# Antibody Fv design against cell division protein ZapA

Target, ZapA from the Bacteroidota/Chlorobiota group: MQSIKVTILGKQIPLKVHESEVENTKRIALYVDEKLKVFRNQFSNQTDSTIMILACLSITEELFELRARLNQTEQREDEIMEQINHEISKVLKDIS

Starting Fv, numbered sequentially along each chain: VH: DVQLQESGPSLVKPSQTLSLTCSVTGDYIRASVWSWIRKFPGNRLEYMGYVMLLSMTNYNPSLKSRISITRDTSKNQYYLDLNSVTTEDTATYYCANLAYAYWGQGTLVTVSA VL: DIVLTQSPATLSVTPGNSVSLSCRASQSVSSHLHWYQQKSHESPRLLIKAASTLESGIPSRFSGSGSGTDFTLSINSVETEDFGMYFCQQNSNFPITFGGGTKLEIK

Here is the predicted structure of the unmutated complex.
Amino acid sequence: MQSIKVTILGKQIPLKVHESEVENTKRIALYVDEKLKVFRNQFSNQTDSTIMILACLSITEELFELRARLNQTEQREDEIMEQINHEISKVLKDIS
Amino acid sequence: DVQLQESGPSLVKPSQTLSLTCSVTGDYIRASVWSWIRKFPGNRLEYMGYVMLLSMTNYNPSLKSRISITRDTSKNQYYLDLNSVTTEDTATYYCANLAYAYWGQGTLVTVSA
Amino acid sequence: DIVLTQSPATLSVTPGNSVSLSCRASQSVSSHLHWYQQKSHESPRLLIKAASTLESGIPSRFSGSGSGTDFTLSINSVETEDFGMYFCQQNSNFPITFGGGTKLEIK
Repeated sequence: MQSIKVTILGKQIPLKVHESEVENTKRIALYVDEKLKVFRNQFSNQTDSTIMILACLSITEELFELRARLNQTEQREDEIMEQINHEISKVLKDIS
Repeated sequence: DVQLQESGPSLVKPSQTLSLTCSVTGDYIRASVWSWIRKFPGNRLEYMGYVMLLSMTNYNPSLKSRISITRDTSKNQYYLDLNSVTTEDTATYYCANLAYAYWGQGTLVTVSA
Repeated sequence: DIVLTQSPATLSVTPGNSVSLSCRASQSVSSHLHWYQQKSHESPRLLIKAASTLESGIPSRFSGSGSGTDFTLSINSVETEDFGMYFCQQNSNFPITFGGGTKLEIK
């Protein structure tokens, strides 16, 4: 386990993480902090609580958009596999 | 990096709707707060409003009954519609991200018969 | 709406001299006051954020001070490239508002 510090909304937050997760943890913290900075810069007089809520909603919107795209990609893959199986079935009938 | 580019007609007749597009490159539009700002002849700037996550908007009260700001995240674009324009709406229109101080080049829209 | 009043409206200066531009708010904006430069046929460029923080890439001859209702943009030893319009902008309260501007011109 390794102790690191990440900065979120100007606060240093100490974390203990497995050595293999140090770089990923830093990346996640930077992503969250960038979202918070967008809303803090635009709405400079809003409370930290409001800014955190906006960032959470924004990250969740991204998450749901990505989930929808993934499901759409899986459906296209299933359709392609059915087409391939259909064409294979045609070839097998021609053997006789 | 991030670039913003306004597009739309340069001439609009009174009583019509002024419609502009902002095309954003180098960042995803759902990730930030996206504004429209206009500069009148005589160098007066007016903040018009924004669109952000969940298509949430806020509009300058002076424009609230006439303005609509929308976005299309699949095209990475956001839009301004200003209804019932008069010659007093003649201005240079900017799309902007004020959080990062990014501005488009601006597009002059003239409202004239 | 918060009204931002800039003075003077026009400031004539010989290059090399220093100037100060004023922005006064109709009510406190705390430090949520920003300064922009706009030259002819260009988009606004952010100079100072949050009253006194110099934006990355902006020459150190620019500085900002003030809080609450009274704010100052200072340009130490004005250069010919500095001529143009200067605006203050507040985002303490919605709607965001801009000052009427100060034109900095060659004397």

All structures and binding outcomes here are computed predictions, not measurements.

## The aromatic patch and its surroundings

The first candidate combines heavy-chain A31V and M52V with light-chain S92G. A31 grazes ZapA K35 and V38, M52 rests against ZapA F39 and F43, and S92 hydrogen-bonds to ZapA N45. Predicted binding is much weaker. No reliable pose emerges, though valine may be too short to cover the phenylalanines.

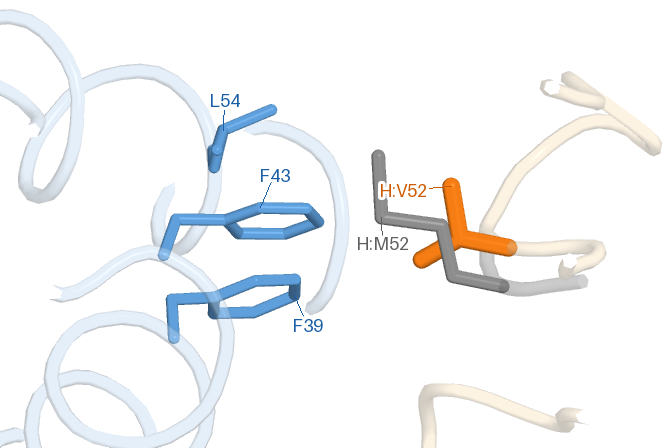
Heavy-chain M52V near ZapA F39, F43 and L54, with the old side chain gray, the new one orange and target residues blue. In every panel, a dashed line is a polar contact in that particular model; the description keeps to bonds found in a majority of the models.

Next come heavy-chain A31Y, Y50F and L98Y, where Y50 contacts ZapA F43 and L98 brushes Q42. The calculation strongly disfavors them. Both new tyrosines gain contacts and F50 still meets ZapA F43, but heavy-chain A99 loses ZapA V38 and N41. The added bulk may displace CDR-H3.

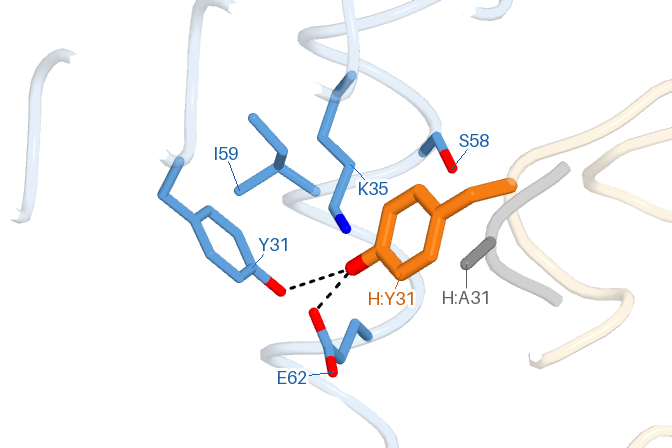
Heavy-chain A31Y with ZapA Y31, K35, S58, I59 and E62.

Heavy-chain Y50I, A99K and Y100L alter the ZapA F43 contact and CDR-H3. A99 and Y100 both touch ZapA V38, and hydrogen-bond to its N41 and E34, respectively. The set is expected to reduce affinity sharply. Its pose is uncertain, so contacts cannot explain why.

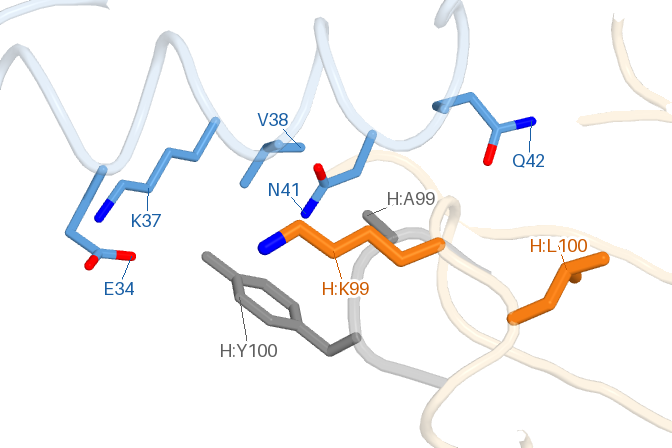
Heavy-chain A99K and Y100L, overlaid on the earlier pose, with ZapA E34, V38 and N41.

Heavy-chain Y50I and L98Q join light-chain S92R, changing residues beside ZapA F43, Q42 and N45, respectively. Predicted binding is far weaker, again without a dependable pose. Losing the ring against ZapA F43 may contribute.

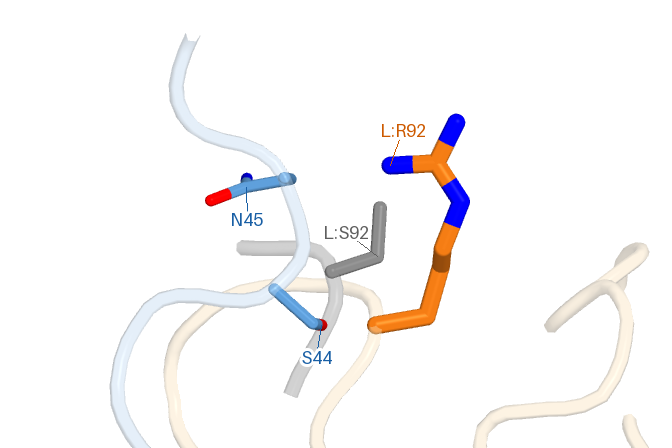
Light-chain S92R beside ZapA S44 and N45.

## The helical face and adjoining loop

Heavy-chain R30 lies against ZapA E62 and E65, near the like-charged R69. Heavy-chain R30N is combined with A31N and Y50K, at the contacts with ZapA K35, V38 and F43. This candidate is heavily disfavored by the calculation. It has no settled pose; lysine may be a poor partner for the nonpolar ZapA F43.

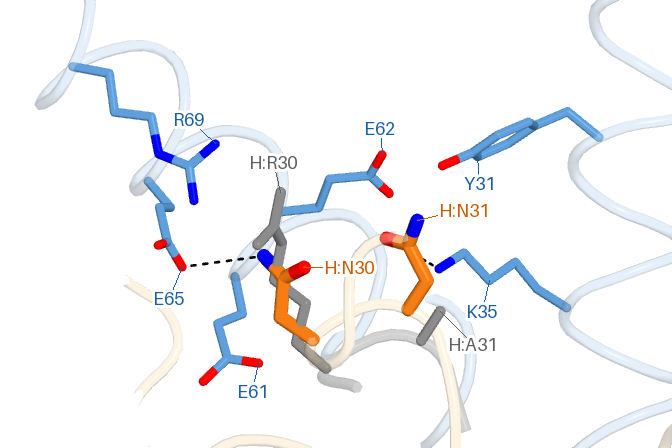
Heavy-chain R30N and A31N near ZapA K35, E62, E65 and R69.

Heavy-chain R30N returns with S32V and Y100R, affecting contacts with ZapA E62, E65, V38 and E34. Predicted binding is weaker. R100 forms a salt bridge with ZapA E34 and V32 meets ZapA F39, but N30 leaves ZapA E62 and E65, a loss that may outweigh those gains.

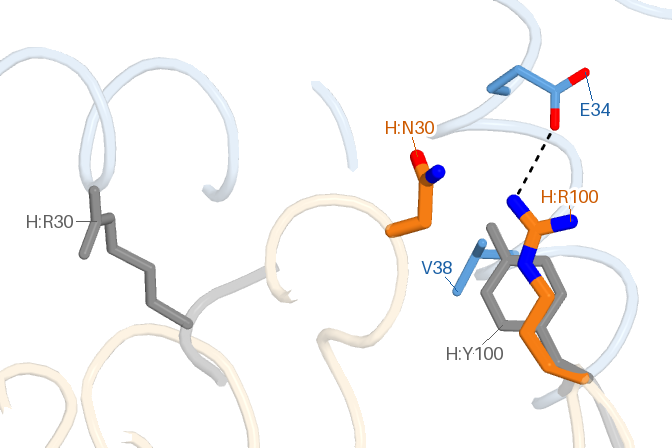
Heavy-chain R30N and Y100R with ZapA E34 and V38, the old binder overlaid on the new pose.

Heavy-chain Y50W, L53Y and L54H all lie in CDR-H2. Y50 touches ZapA F43, L53 nestles among ZapA F39, L54, L57 and S58, and heavy-chain L54 meets ZapA E61. The trio is expected to reduce affinity greatly. W50 retains ZapA F43 and H54 keeps a backbone hydrogen bond, but Y53 touches only ZapA L57 and E61, suggesting a poor fit for its ring.

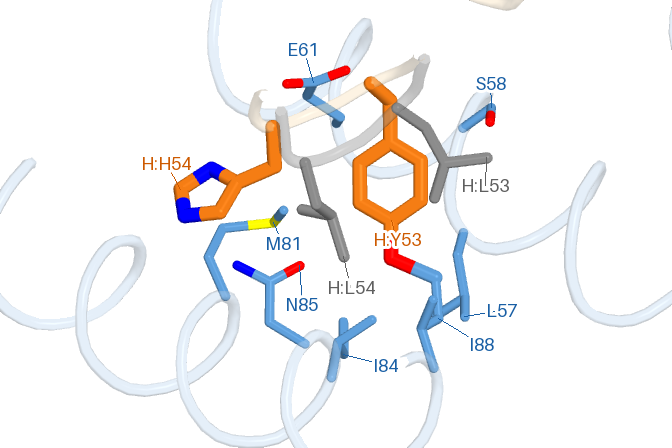
Heavy-chain L53Y and L54H near ZapA L57, S58 and E61, the old binder overlaid on the new pose.

Heavy-chain V33P and L98K accompany light-chain S92K. V33 sits against ZapA F39, Q42 and F43, while L98 and S92 meet ZapA Q42 and N45, respectively. The calculation disfavors this by a wide margin and finds no convincing pose. Proline might distort CDR-H1.

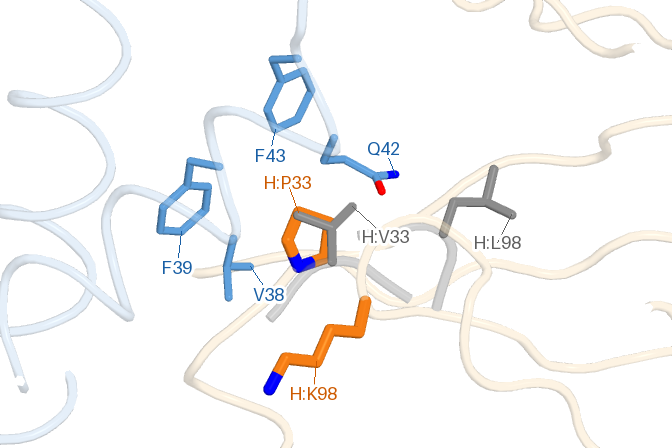
Heavy-chain V33P and L98K with ZapA V38, F39, Q42 and F43.

Heavy-chain A31S and Y100K, with light-chain S92N, change residues touching ZapA K35, V38, E34 and N45. They are expected to enhance affinity and enter the baseline. S31 makes only light contact, and K100 keeps ZapA V38 but loses E34. N92 lies against ZapA N45, retaining its backbone hydrogen bond, and light-chain H32 gains a bond to the ZapA S44 backbone. A closer fit to this polar loop may help, though no substitution is isolated.

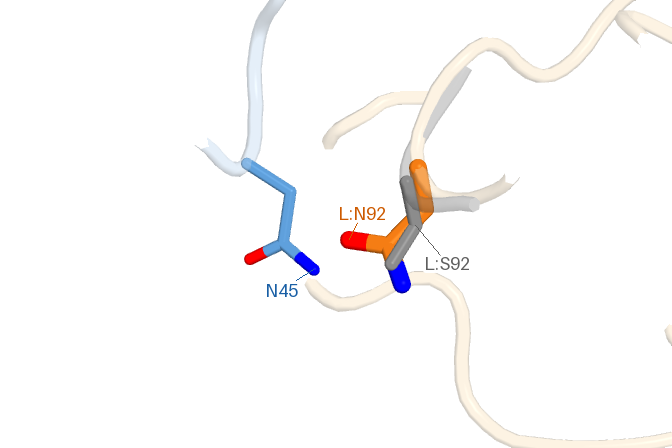
Light-chain S92N beside ZapA N45.

## The glutamate cluster and neighboring groove

Heavy-chain R30T, S31K and K100A replace residues contacting ZapA E62, K35 and V38, respectively. Predicted binding is essentially unchanged, so the baseline stays. T30 and K31 make backbone hydrogen bonds to ZapA S58 and K35, perhaps offsetting A100's lack of contact.

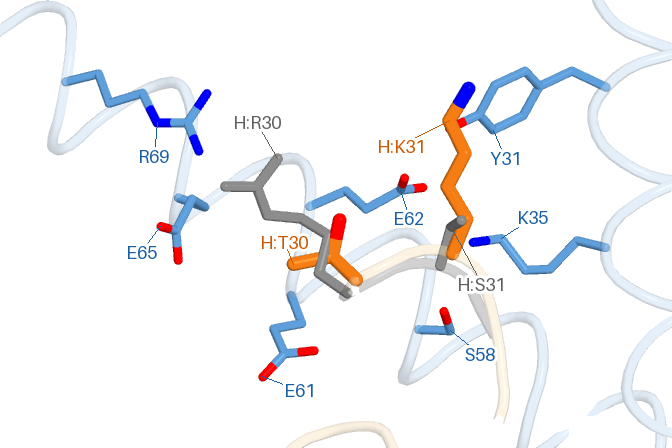
Heavy-chain R30T and S31K near ZapA Y31, K35, S58 and E62.

The next candidate carries heavy-chain Y28R and R30I with light-chain F94E. Of these, only R30 has steady contact, touching ZapA E62 near R69. The calculation favors the set, which becomes the baseline. I30 spans ZapA E61, E62 and E65, while R28 forms a salt bridge with ZapA E65 despite nearby R69. E94 just reaches ZapA F43. Plausibly, isoleucine covers the glutamates' nonpolar stems while arginine supplies the countercharge.

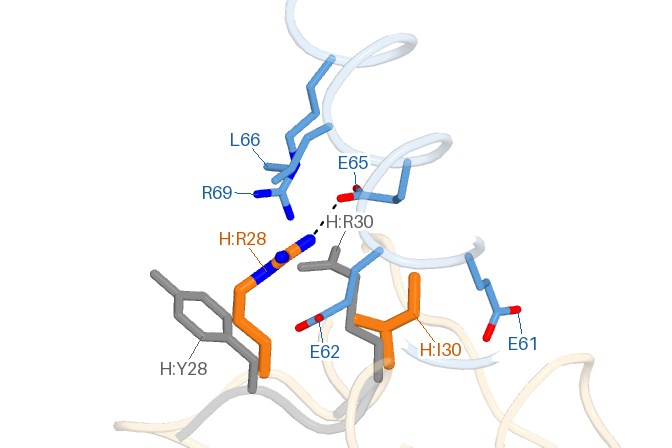
Heavy-chain R30I and Y28R with ZapA E61, E62, E65 and R69.

Heavy-chain I29V, L53V and N58G follow; only L53 steadily touches ZapA, at F39, L54, L57 and S58. Predicted binding is stronger, and all three carry forward. V53 trades ZapA L54 for E61, while V29 and G58 make no lasting contact. Heavy-chain M52 gains ZapA F39 and heavy-chain L54 gains ZapA L57, so the smaller valine may let its neighbors settle closer.

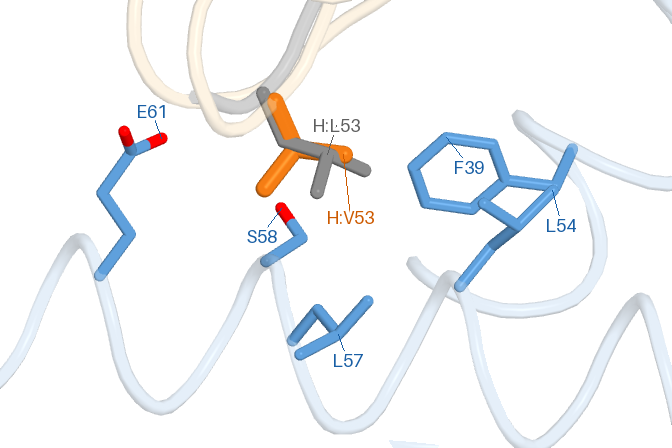
Heavy-chain L53V with ZapA F39, L54, L57, S58 and E61.

## The surface around ZapA V38 and F39

Heavy-chain S32T, S35R and K100W enlarge residues that skim ZapA V38 or, for S35, Q42. The calculation disfavors them. T32 and W100 press against ZapA V38, and R35 hydrogen-bonds to ZapA N41 and Q42. However, light-chain H32 and N91 lose contacts with ZapA N45 and Q42, possibly through crowding.

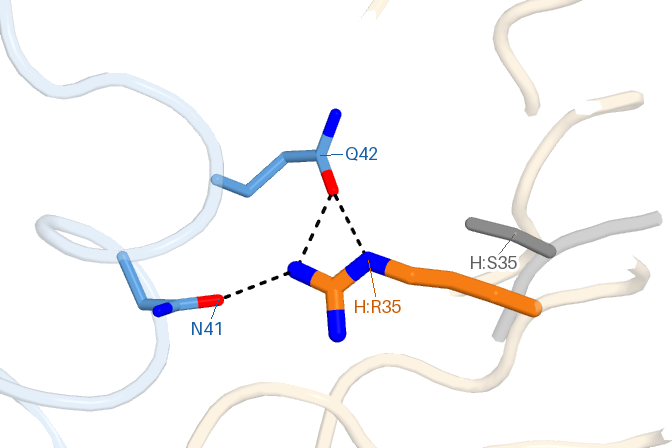
Heavy-chain S35R with ZapA N41 and Q42.

Heavy-chain I30R, V53F and M56L alter contacts with the ZapA glutamates, the groove by F39, and ZapA L54, respectively. This is expected to reduce affinity. R30 pairs with ZapA E65 but approaches R69, and L56 loses contact. F53 occupies the groove, yet its neighbors lose ZapA F39 and L57, again suggesting limited room.

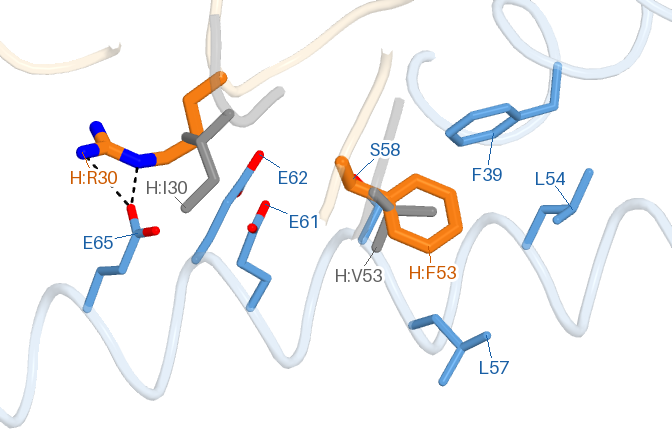
Heavy-chain V53F and I30R near ZapA F39, L57, E62 and E65.

Heavy-chain S31Y and V33W are tested with light-chain N92E. S31 hydrogen-bonds through its backbone to ZapA K35, V33 touches ZapA F39 and Q42, and N92 meets ZapA N45. Predicted binding is much weaker. Y31 adds ZapA E62, but W33 leaves ZapA F39 and E92 keeps only its backbone bond. Heavy-chain Y47 and A99 lose hydrogen bonds to ZapA Q42 and N41, perhaps displaced by tryptophan.

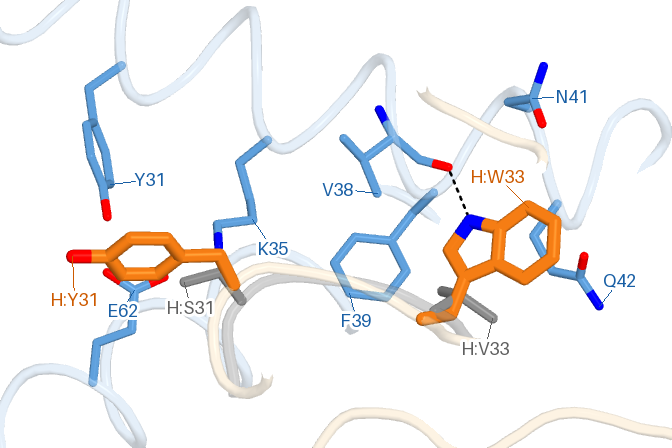
Heavy-chain V33W and S31Y near ZapA K35, V38, F39, Q42 and E62.

Heavy-chain S31R, S32I and V33Y enlarge the stretch facing ZapA K35, V38, F39 and Q42. The calculation disfavors this candidate. R31 forms a salt bridge with ZapA E34, I32 meets ZapA V38, and Y33 hydrogen-bonds to ZapA N41. Yet heavy-chain V53 loses ZapA F39 and light-chain contacts with the target thin out, suggesting that bulk here shifts the Fv.

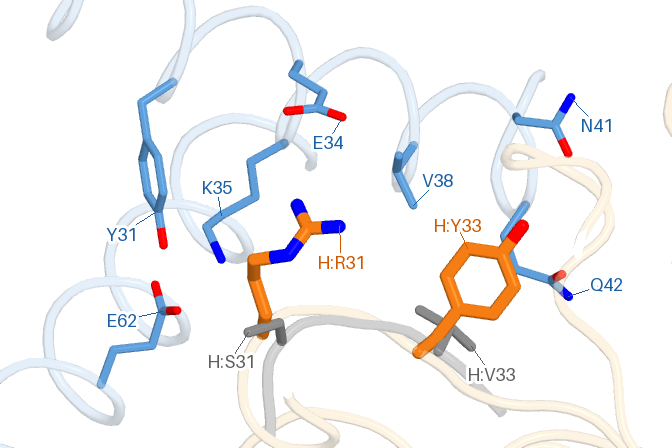
Heavy-chain S31R and V33Y near ZapA E34, K35, V38 and N41.

## The whole interface

The best design carries heavy-chain Y28R, I29V, R30I, A31S, L53V, N58G and Y100K, plus light-chain S92N and F94E. Its interface is confidently modelled, and predicted binding is far stronger than at the start.

Final sequence: VH: DVQLQESGPSLVKPSQTLSLTCSVTGDRVISSVWSWIRKFPGNRLEYMGYVMVLSMTGYNPSLKSRISITRDTSKNQYYLDLNSVTTEDTATYYCANLAKAYWGQGTLVTVSA VL: DIVLTQSPATLSVTPGNSVSLSCRASQSVSSHLHWYQQKSHESPRLLIKAASTLESGIPSRFSGSGSGTDFTLSINSVETEDFGMYFCQQNNNEPITFGGGTKLEIK

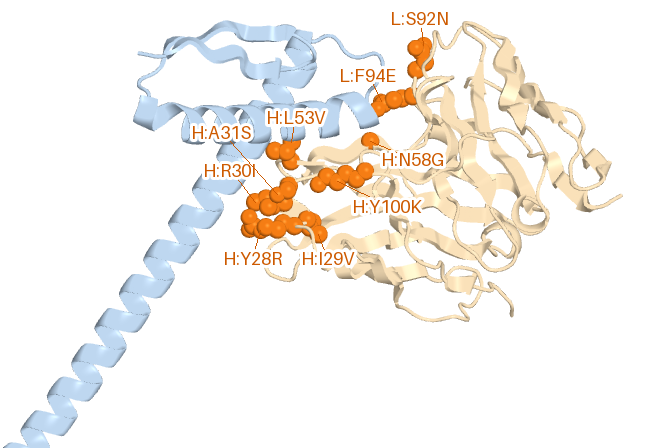
The final complex, with ZapA pale blue, the Fv pale orange and substituted side chains as orange spheres.

Because substitutions come in groups, individual preferences are inferences. Over ZapA F39, F43, L54 and L57, the predictions favor heavy-chain Y50 alongside aliphatic V33, M52, V53 and L54. At ZapA E61, E62 and E65, they favor nonpolar heavy-chain I30, with salt bridges from heavy-chain R28 and R71.

Small heavy-chain S31 and A99 supply backbone hydrogen bonds to ZapA K35 and N41. The stretch from ZapA N41 to N45 suits polar partners: heavy-chain Y47 and light-chain H32, N91 and N92.

The predictions argue against replacing heavy-chain Y50 or L98, enlarging heavy-chain positions 32 and 33, placing rings at heavy-chain 31 or 53, and charging light-chain 92. Extra contacts from bulky residues often coincide with lost contacts elsewhere.